Shaping a nanobody against a Brevibacillus SLH domain-containing protein

The binder covers a largely helical surface of an SLH domain-containing protein from Brevibacillus. Small and nonpolar side chains lie there among charged ones, with a histidine-bearing loop alongside. The binder is a 112-residue nanobody, numbered sequentially along its chain rather than by an antibody scheme. All structures and binding outcomes here are computed predictions, not measurements.

Target: MGKYGDTALMTMKLVESQEASSPLEAWERASIHMFGAGTASQKKGCPKSAFFGLCEEGFVRGIEPGSYTTSVDNKAYALQAVEWLKKNPSLSPKPTQLWKALHIPKSHNNQMDVVLSLWNHGYIDR

Starting nanobody: EVQLVESGGGLVQAGGSLRLSCVASGIISDSNVMAWYRQPPGNERDWVATIIRRITIYADSVKGRFTVSRDNAKNTLYLQMNSLEPEDTATYYCWDMNNNIWGQGTLVTVSS

Here is the predicted structure of the unmutated complex.
Amino acid sequence: MGKYGDTALMTMKLVESQEASSPLEAWERASIHMFGAGTASQKKGCPKSAFFGLCEEGFVRGIEPGSYTTSVDNKAYALQAVEWLKKNPSLSPKPTQLWKALHIPKSHNNQMDVVLSLWNHGYIDR
Amino acid sequence: EVQLVESGGGLVQAGGSLRLSCVASGIISDSNVMAWYRQPPGNERDWVATIIRRITIYADSVKGRFTVSRDNAKNTLYLQMNSLEPEDTATYYCWDMNNNIWGQGTLVTVSS
């Protein structure tokens, strides 16, 4: 689990503690903490869109469904990963292994770090 | 246990349209991730489109021309292909990720 997985977990803690007023603020603060404000890593869209794609569909415990991202592709990748994990609950893939199992014809860009972090810490219902 | 059978392929002129069907022998639901892939002659299998619940995504080469949909009551996945180009010539395969099952494919030939 890399820094983007840690960003997702800190986002959840900020939401749970009510230290952030919204999930979007929580991600902003968490990513600034992990990467520094304004850096390319802090602003990277793929892991953020994977996180919020799950949130939009109500997959993340503690965050209401809604409109959080405009990325249809990264949302689809994250949802696809959750369905794979539900069908393979005894497996513990690494992010790159999970990405490969989905047969997505693009390079992995930390979307699975987010999904796996939330899955492994009980934030996604089985 | 689940089997997928594609149909609807054939010969069509450039600019034309085809609708492919993929019928599943078992129950599928919105939680099933279904996709279309294609294999051009002599090439590797390329992703075309995926449907997850109500969300659809497309390869750039087909976006705006192809539409994936499904009818869960009929256990059927569809691919509507419009404005076909010779480069769309391929064997088209249906995939159910949840069961990790591929269909046998249906050939689409687009002539100029």

At the start, the nanobody's CDR2 loop lies against the target's helical stretch from Val72 to Gln80 and reaches Glu57 and Phe59. CDR1 meets Gln80 and Glu83, while CDR3 touches both of these, Trp84 and His103. The framework rests on the target loop at His103 and Pro105. In each round, mutations are made in the running best nanobody and judged against it.

1. In CDR3, Asn98 only grazes the target's Glu83 and Lys87, and Asn100 has no lasting contact. Is Asn98Gln + Asn100Asp likely to strengthen binding? Yes, likely, and both mutations are carried forward. Gln98 rests against Lys87, perhaps thanks to its longer reach, while Asp100 still has no steady partner. Since they change together, neither can be given the credit.

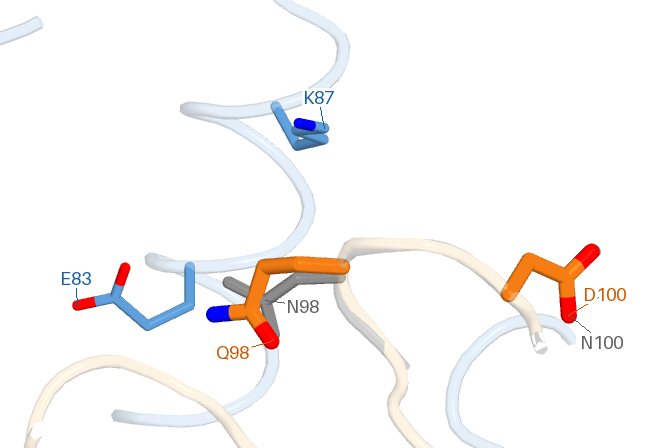
Asn98Gln + Asn100Asp with the target's Glu83 and Lys87; close-ups show old side chains in gray, new ones in orange and target residues in blue. The close-ups each come from a single predicted structure, whose polar contacts are dashed; the discussion ignores those that don't recur across predictions.

2. Ile55 in CDR2 leans on the target's Glu57 and Lys75. Would the Ile55Thr variant outcompete the running best? No, it would plausibly lose. Thr55 touches Ala76 instead, and the binder's Ile52 picks up Glu83. A shorter side chain with a hydroxyl probably offers too little nonpolar surface here.

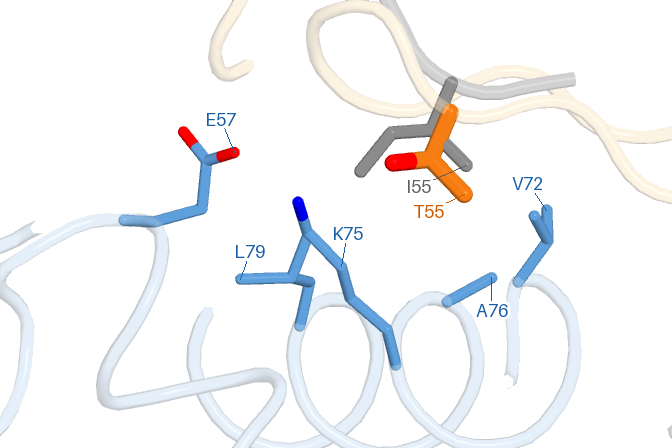
Ile55Thr with target residues Glu57, Lys75 and Ala76.

3. Near Ile55 and its contacts with Glu57 and Lys75, the binder's Ile57 covers the target's Val72, Asp73, Ala76 and Tyr77. Is the Ile55Asp + Ile57Gln variant a weaker or stronger partner? Far weaker, the prediction suggests, and no reliable bound arrangement emerges. Making two packing side chains polar may be costly, though their effects cannot be separated.

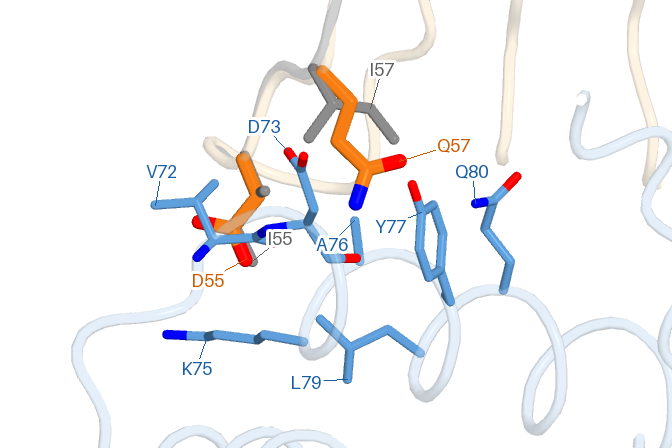
Ile55Asp + Ile57Gln laid onto the earlier pose, with target residues including Val72, Lys75, Ala76 and Tyr77.

4. The binder's Gln98 rests on the target's Lys87. Would you expect Gln98Arg to loosen the hold? Yes, the predicted hold loosens greatly. Arg98 keeps that contact and even adds a backbone hydrogen bond to Lys87, so the contacts alone do not explain the loss. Repulsion between two positive charges is a possible cause.

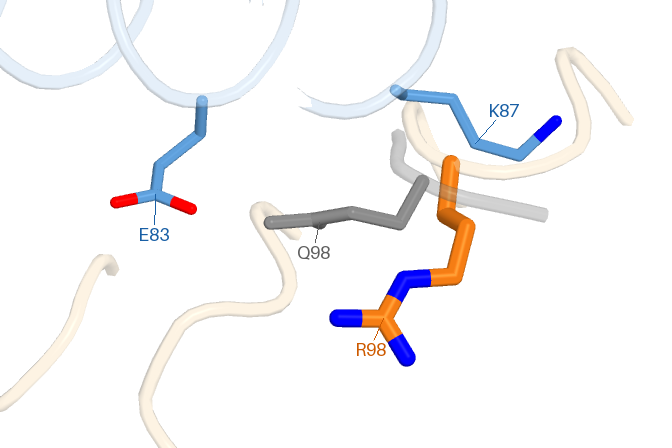
Gln98Arg with the target's Glu83 and Lys87.

5. Tighter or looser binding after Ile55Phe, which puts a ring where isoleucine meets the target's Glu57 and Lys75? Much looser, by prediction, with no convincing placement of the nanobody. The rigid ring is probably too bulky for this spot.

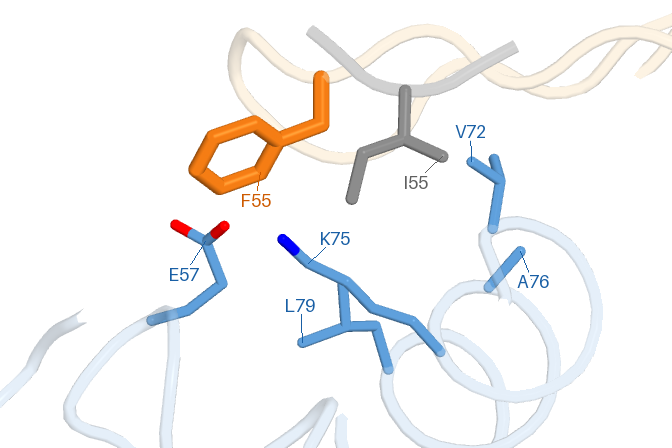
Ile55Phe with target residues Glu57, Lys75, Ala76 and Leu79.

6. Ile55 touches the target's Glu57 and Lys75, while Asn99 in CDR3 just brushes Lys87. Does binding survive Ile55Leu + Asn99Trp intact? No, it is predicted to weaken. Leu55 keeps only Glu57, and Trp99 finds no steady partner. The binder gains contacts with Gln80, Leu102 and His103, but its Arg53 and Arg54 lose their salt bridges to Glu57, and Ile57 leaves Asp73. CDR2 seems to sit less well, though this round cannot say which mutation is responsible.

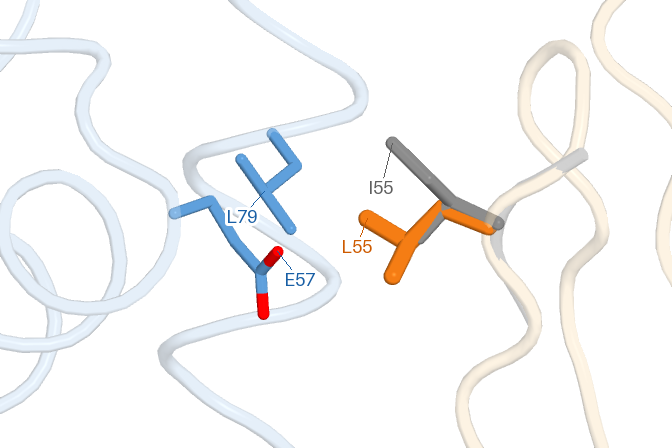
Ile55Leu, with the old binder laid onto the new pose, beside the target's Glu57 and Leu79.

7. Is Ile55Leu alone, at the same contact with the target's Glu57 and Lys75, likely to strengthen binding? No, it probably weakens it. Leu55 again gives up Lys75, and the binder's Arg54 loses its salt bridge to Glu57. Leucine matches isoleucine in size but branches farther from the backbone, so shape appears to matter.

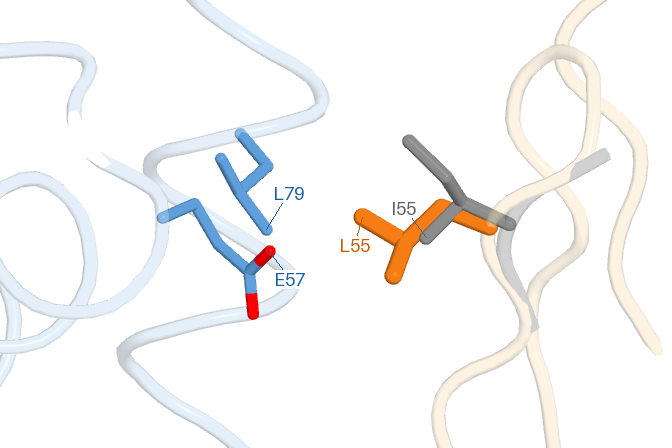
Ile55Leu alone, with the old binder laid onto the new pose, beside the target's Glu57 and Leu79.

8. Would Ile55Trp, replacing the side chain that lies on the target's Glu57 and Lys75, outcompete the running best? No, it would plausibly lose by a wide margin. No dependable complex is predicted, as with phenylalanine, which again suggests too little room for a ring.

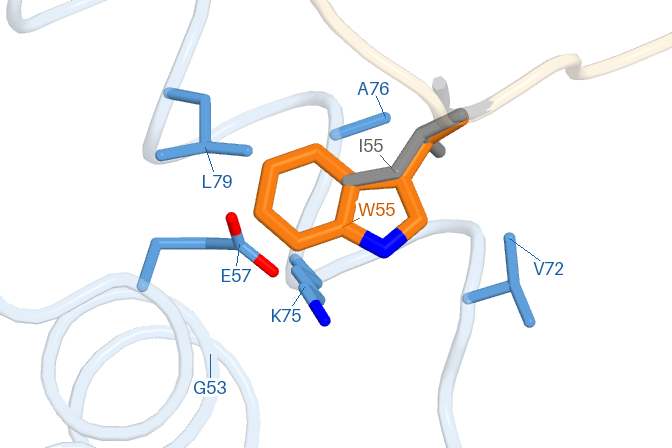
Ile55Trp laid onto the earlier pose, with target residues including Gly53, Glu57, Lys75 and Leu79.

9. The binder's Asn99 hardly reaches the target's Lys87. Is the Asn99Leu variant a weaker or stronger partner? Apparently neither in the model, so asparagine stays. Leu99 makes no lasting contact, and the framework's Tyr37 loses its hydrogen bond to the His103 backbone without evident cost. Position 99 seems to lie outside the working interface.

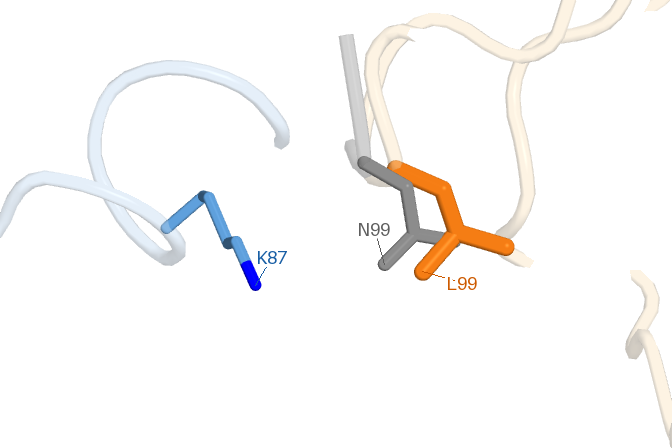
Asn99Leu with the target's Lys87.

10. Ile52 in CDR2 sits on the target's Leu79 and Gln80, and Trp95 in CDR3 lies against His103. Would you expect Ile52Met + Trp95Gln to loosen the hold? Yes, it is predicted to loosen severely, leaving no trustworthy pose. The cause could be the longer, more flexible chain at 52, the missing ring at 95, or both.

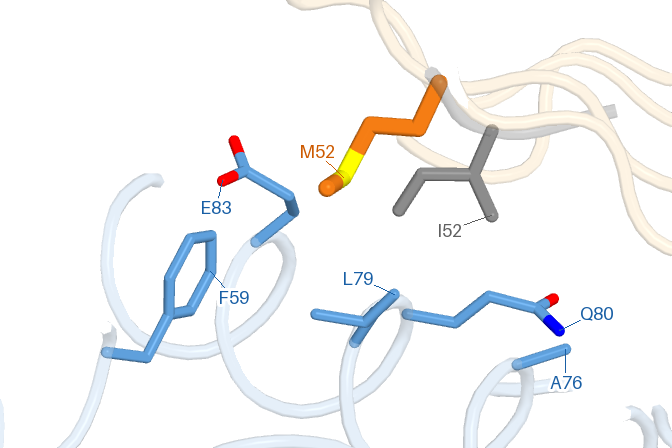
Ile52Met with target residues including Ala76, Leu79 and Gln80.

11. The binder's Ile57 spans the target's Val72, Asp73, Ala76 and Tyr77. Tighter or looser binding after Ile57Leu? Looser, by prediction. Leu57 touches only Lys75 and Ala76, and both CDR2 arginines lose their salt bridges to Glu57, although Thr50 gains the target's Gln80 and Trp95 gains Leu102. Moving the branch point probably spoils the fit to this patch.

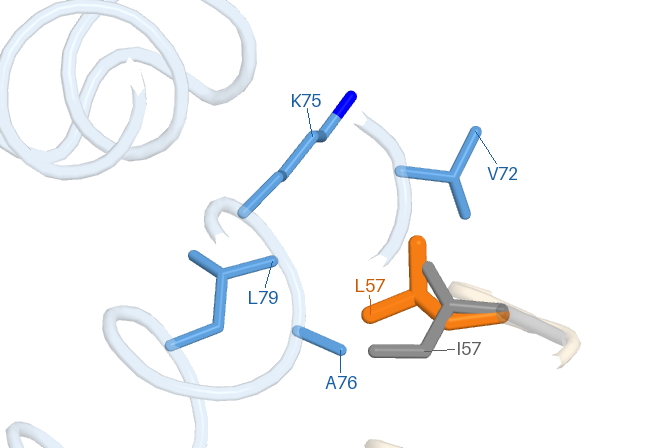
Ile57Leu, with the old binder laid onto the new pose, beside the target's Val72, Lys75, Ala76 and Leu79.

12. Ser31 in CDR1 skims the target's Glu83, while Arg54 in CDR2 forms a salt bridge with Glu57 but sits near the like-charged Lys75. Does binding survive Ser31Arg + Arg54Val intact? No, predicted binding weakens sharply. Neither new residue holds a contact, and the nanobody shifts. Its Trp47 moves from Pro105 to Asp73 and Ala76, Tyr37 releases His103, and Arg53 loses its bridge to Glu57. The lost charge pairing may contribute, but neither mutation is tested alone.

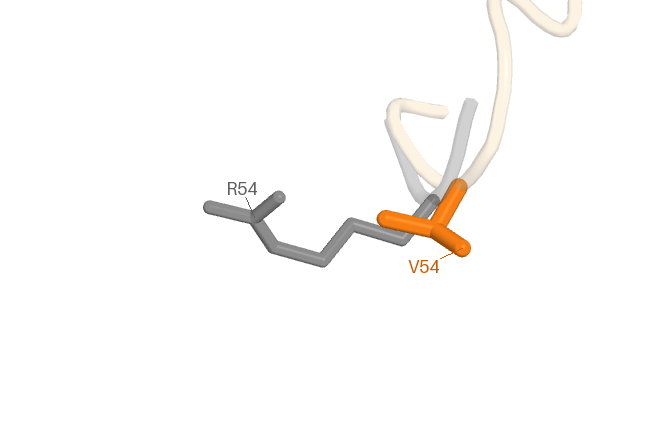
Arg54Val, with the old binder laid onto the new pose and no target residue near enough to draw.

13. Is Ile52Leu, where the binder presses on the target's Leu79 and Gln80, likely to strengthen binding? No, it probably weakens it greatly. Leu52 meets Leu79 and Glu83, and the nanobody slides much as in the previous round, losing the same links to His103, Pro105 and Glu57. Side-chain shape at 52 seems to help set how the whole binder sits.

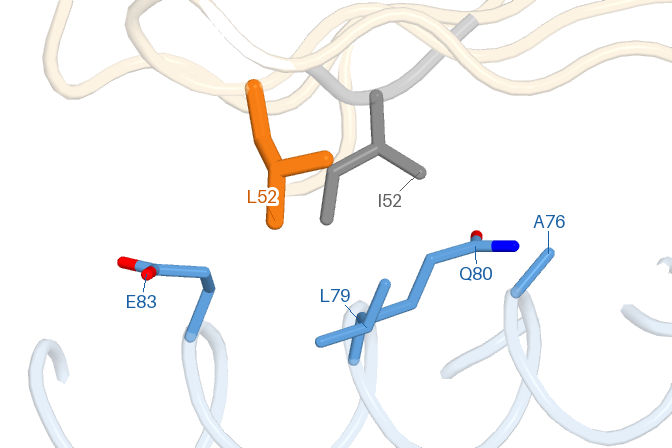
Ile52Leu with the target's Ala76, Leu79, Gln80 and Glu83.

14. Met97 in CDR3 lies against the target's Glu83 and Trp84. Would the Met97Gln variant outcompete the running best? Yes, plausibly it would, and it becomes the running best. Gln97 stays on Trp84 and forms hydrogen bonds with both the backbone and the side chain of Gln80. An amide of similar length apparently serves polar groups that methionine could only cover.

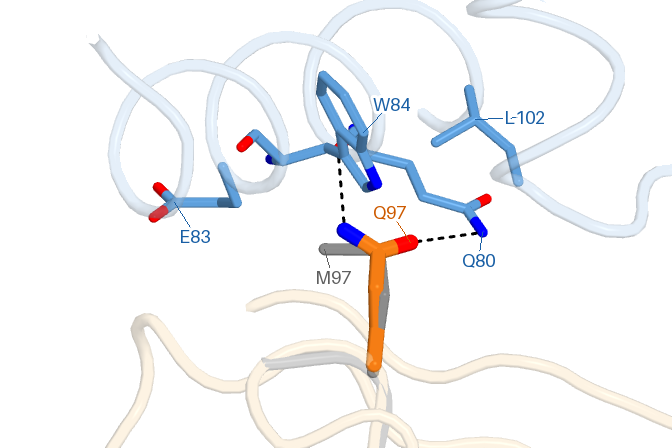
Met97Gln with the target's Gln80, Glu83, Trp84 and Leu102.

15. With Gln97 in place, Ile55 rests on the target's Lys75. Is the Ile55Thr variant now a weaker or stronger partner? Weaker again, the model indicates. Thr55 turns to Ala76 as before, and a new salt bridge from the binder's Arg53 to Glu83 does not compensate. The position still seems to prefer a nonpolar side chain.

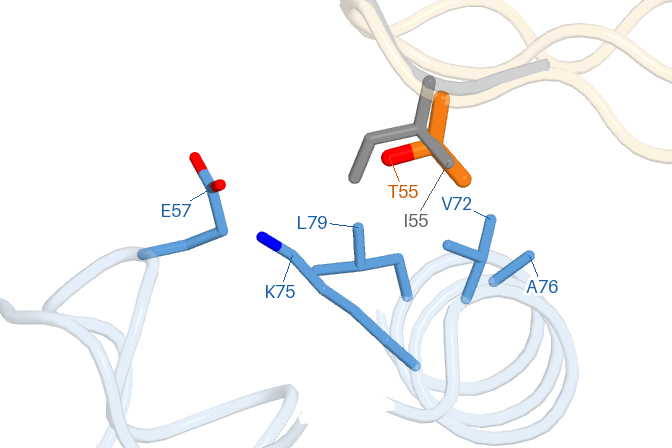
Ile55Thr with target residues including Lys75, Ala76 and Leu79.

16. The binder's Ile52 now touches the target's Ala76 and Leu79. Would you expect Ile52Val to loosen the hold? No, the predicted hold tightens, and the mutation is kept. Val52 retains both contacts and adds Gln80. Unlike leucine or methionine, valine shares isoleucine's branch next to the backbone, and being one carbon smaller may let it settle closer to the helix.

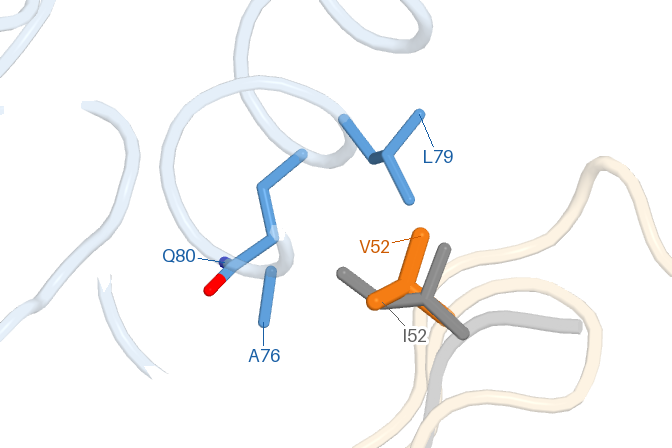
Ile52Val with the target's Ala76, Leu79 and Gln80.

17. Gln98 still leans on the target's Lys87. Tighter or looser binding after Gln98Met? Looser, the prediction says. Met98 touches more, reaching Glu83 and Trp84 as well as Lys87, but its neighbor Gln97 loses the hydrogen bond to the Gln80 side chain. The extra packing may come at that bond's expense.

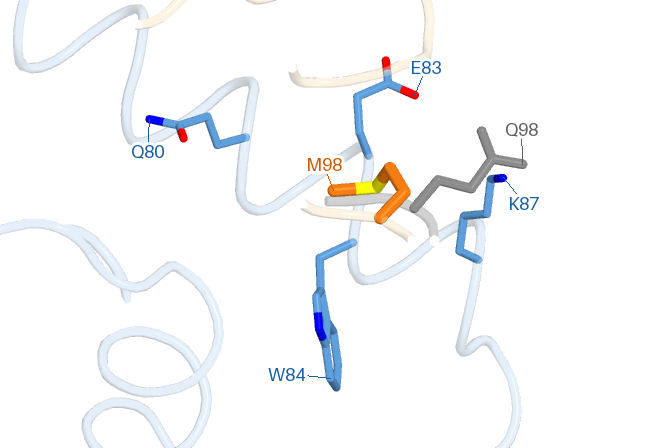
Gln98Met with the target's Gln80, Glu83, Trp84 and Lys87.

18. Does binding survive Ile55Val, at the contact with the target's Lys75, intact? Yes, it is predicted to be about the same, so isoleucine remains. Val55 touches Lys75, Ala76 and Leu79. Valine has nearly threonine's shape without the hydroxyl, suggesting that threonine's drawback is polarity more than size.

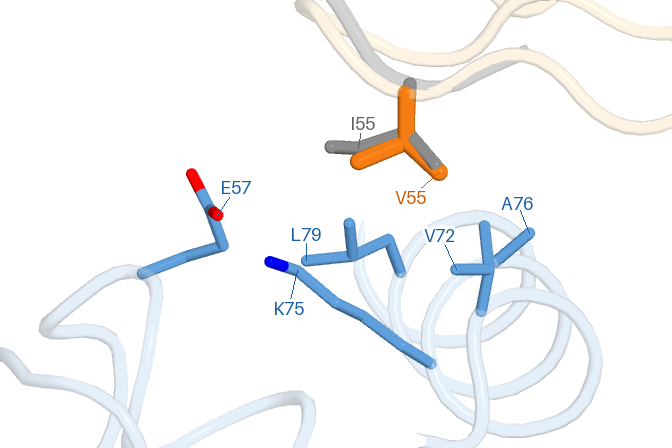
Ile55Val with target residues including Lys75, Ala76 and Leu79.

19. The binder's Ile57 still covers the target's Val72, Asp73, Ala76 and Tyr77. Is Ile57Trp likely to strengthen binding? No, it probably weakens it drastically, and no credible pose is found. The large ring likely cannot fit where isoleucine lies against the helix.

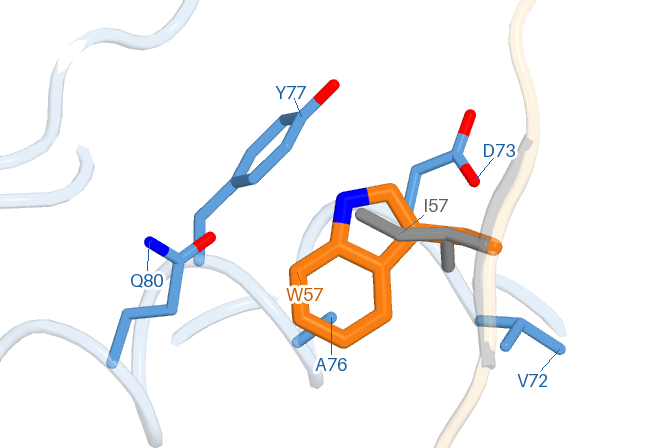
Ile57Trp laid onto the earlier pose, with target residues including Val72, Asp73, Ala76 and Tyr77.

The best design overall comes from round 16 and carries Ile52Val + Met97Gln + Asn98Gln + Asn100Asp. It is predicted to bind far better than the starting nanobody, with a confidently modelled interface.

Final nanobody: EVQLVESGGGLVQAGGSLRLSCVASGIISDSNVMAWYRQPPGNERDWVATIVRRITIYADSVKGRFTVSRDNAKNTLYLQMNSLEPEDTATYYCWDQQNDIWGQGTLVTVSS

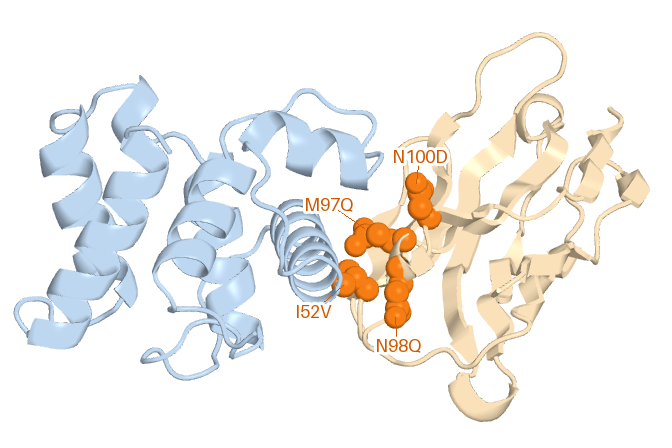
The final complex, with the target in pale blue, the binder in pale orange and side chains that differ from the start as orange spheres.

What does this target want from a binder? Along its helix from Val72 to Gln80, the predictions favor compact nonpolar side chains that branch next to the backbone: valine at binder position 52, isoleucine or valine at 55, and isoleucine at 57. They disfavor leucine at all three, aromatic rings at 55 and 57, and the polar substitutions tried at those two positions.

Farther along, they favor neutral amides. Gln97 hydrogen-bonds to the target's Gln80 and rests on Trp84, while Gln98 lies against Lys87, where methionine does worse and arginine far worse. Position 99 appears to offer little.

The binder's Val33 on Gln80 and Glu83, Arg53 on Phe59, Tyr37 and Trp95 at His103, and Trp47 on Pro105 complete the modelled interface, though none is tested alone. Salt bridges to Glu57 vanish in several weaker variants but are also absent from the final design, so they do not appear essential. Overall, the predictions favor a close fit and well-placed hydrogen bonds over added bulk or simply more contacts.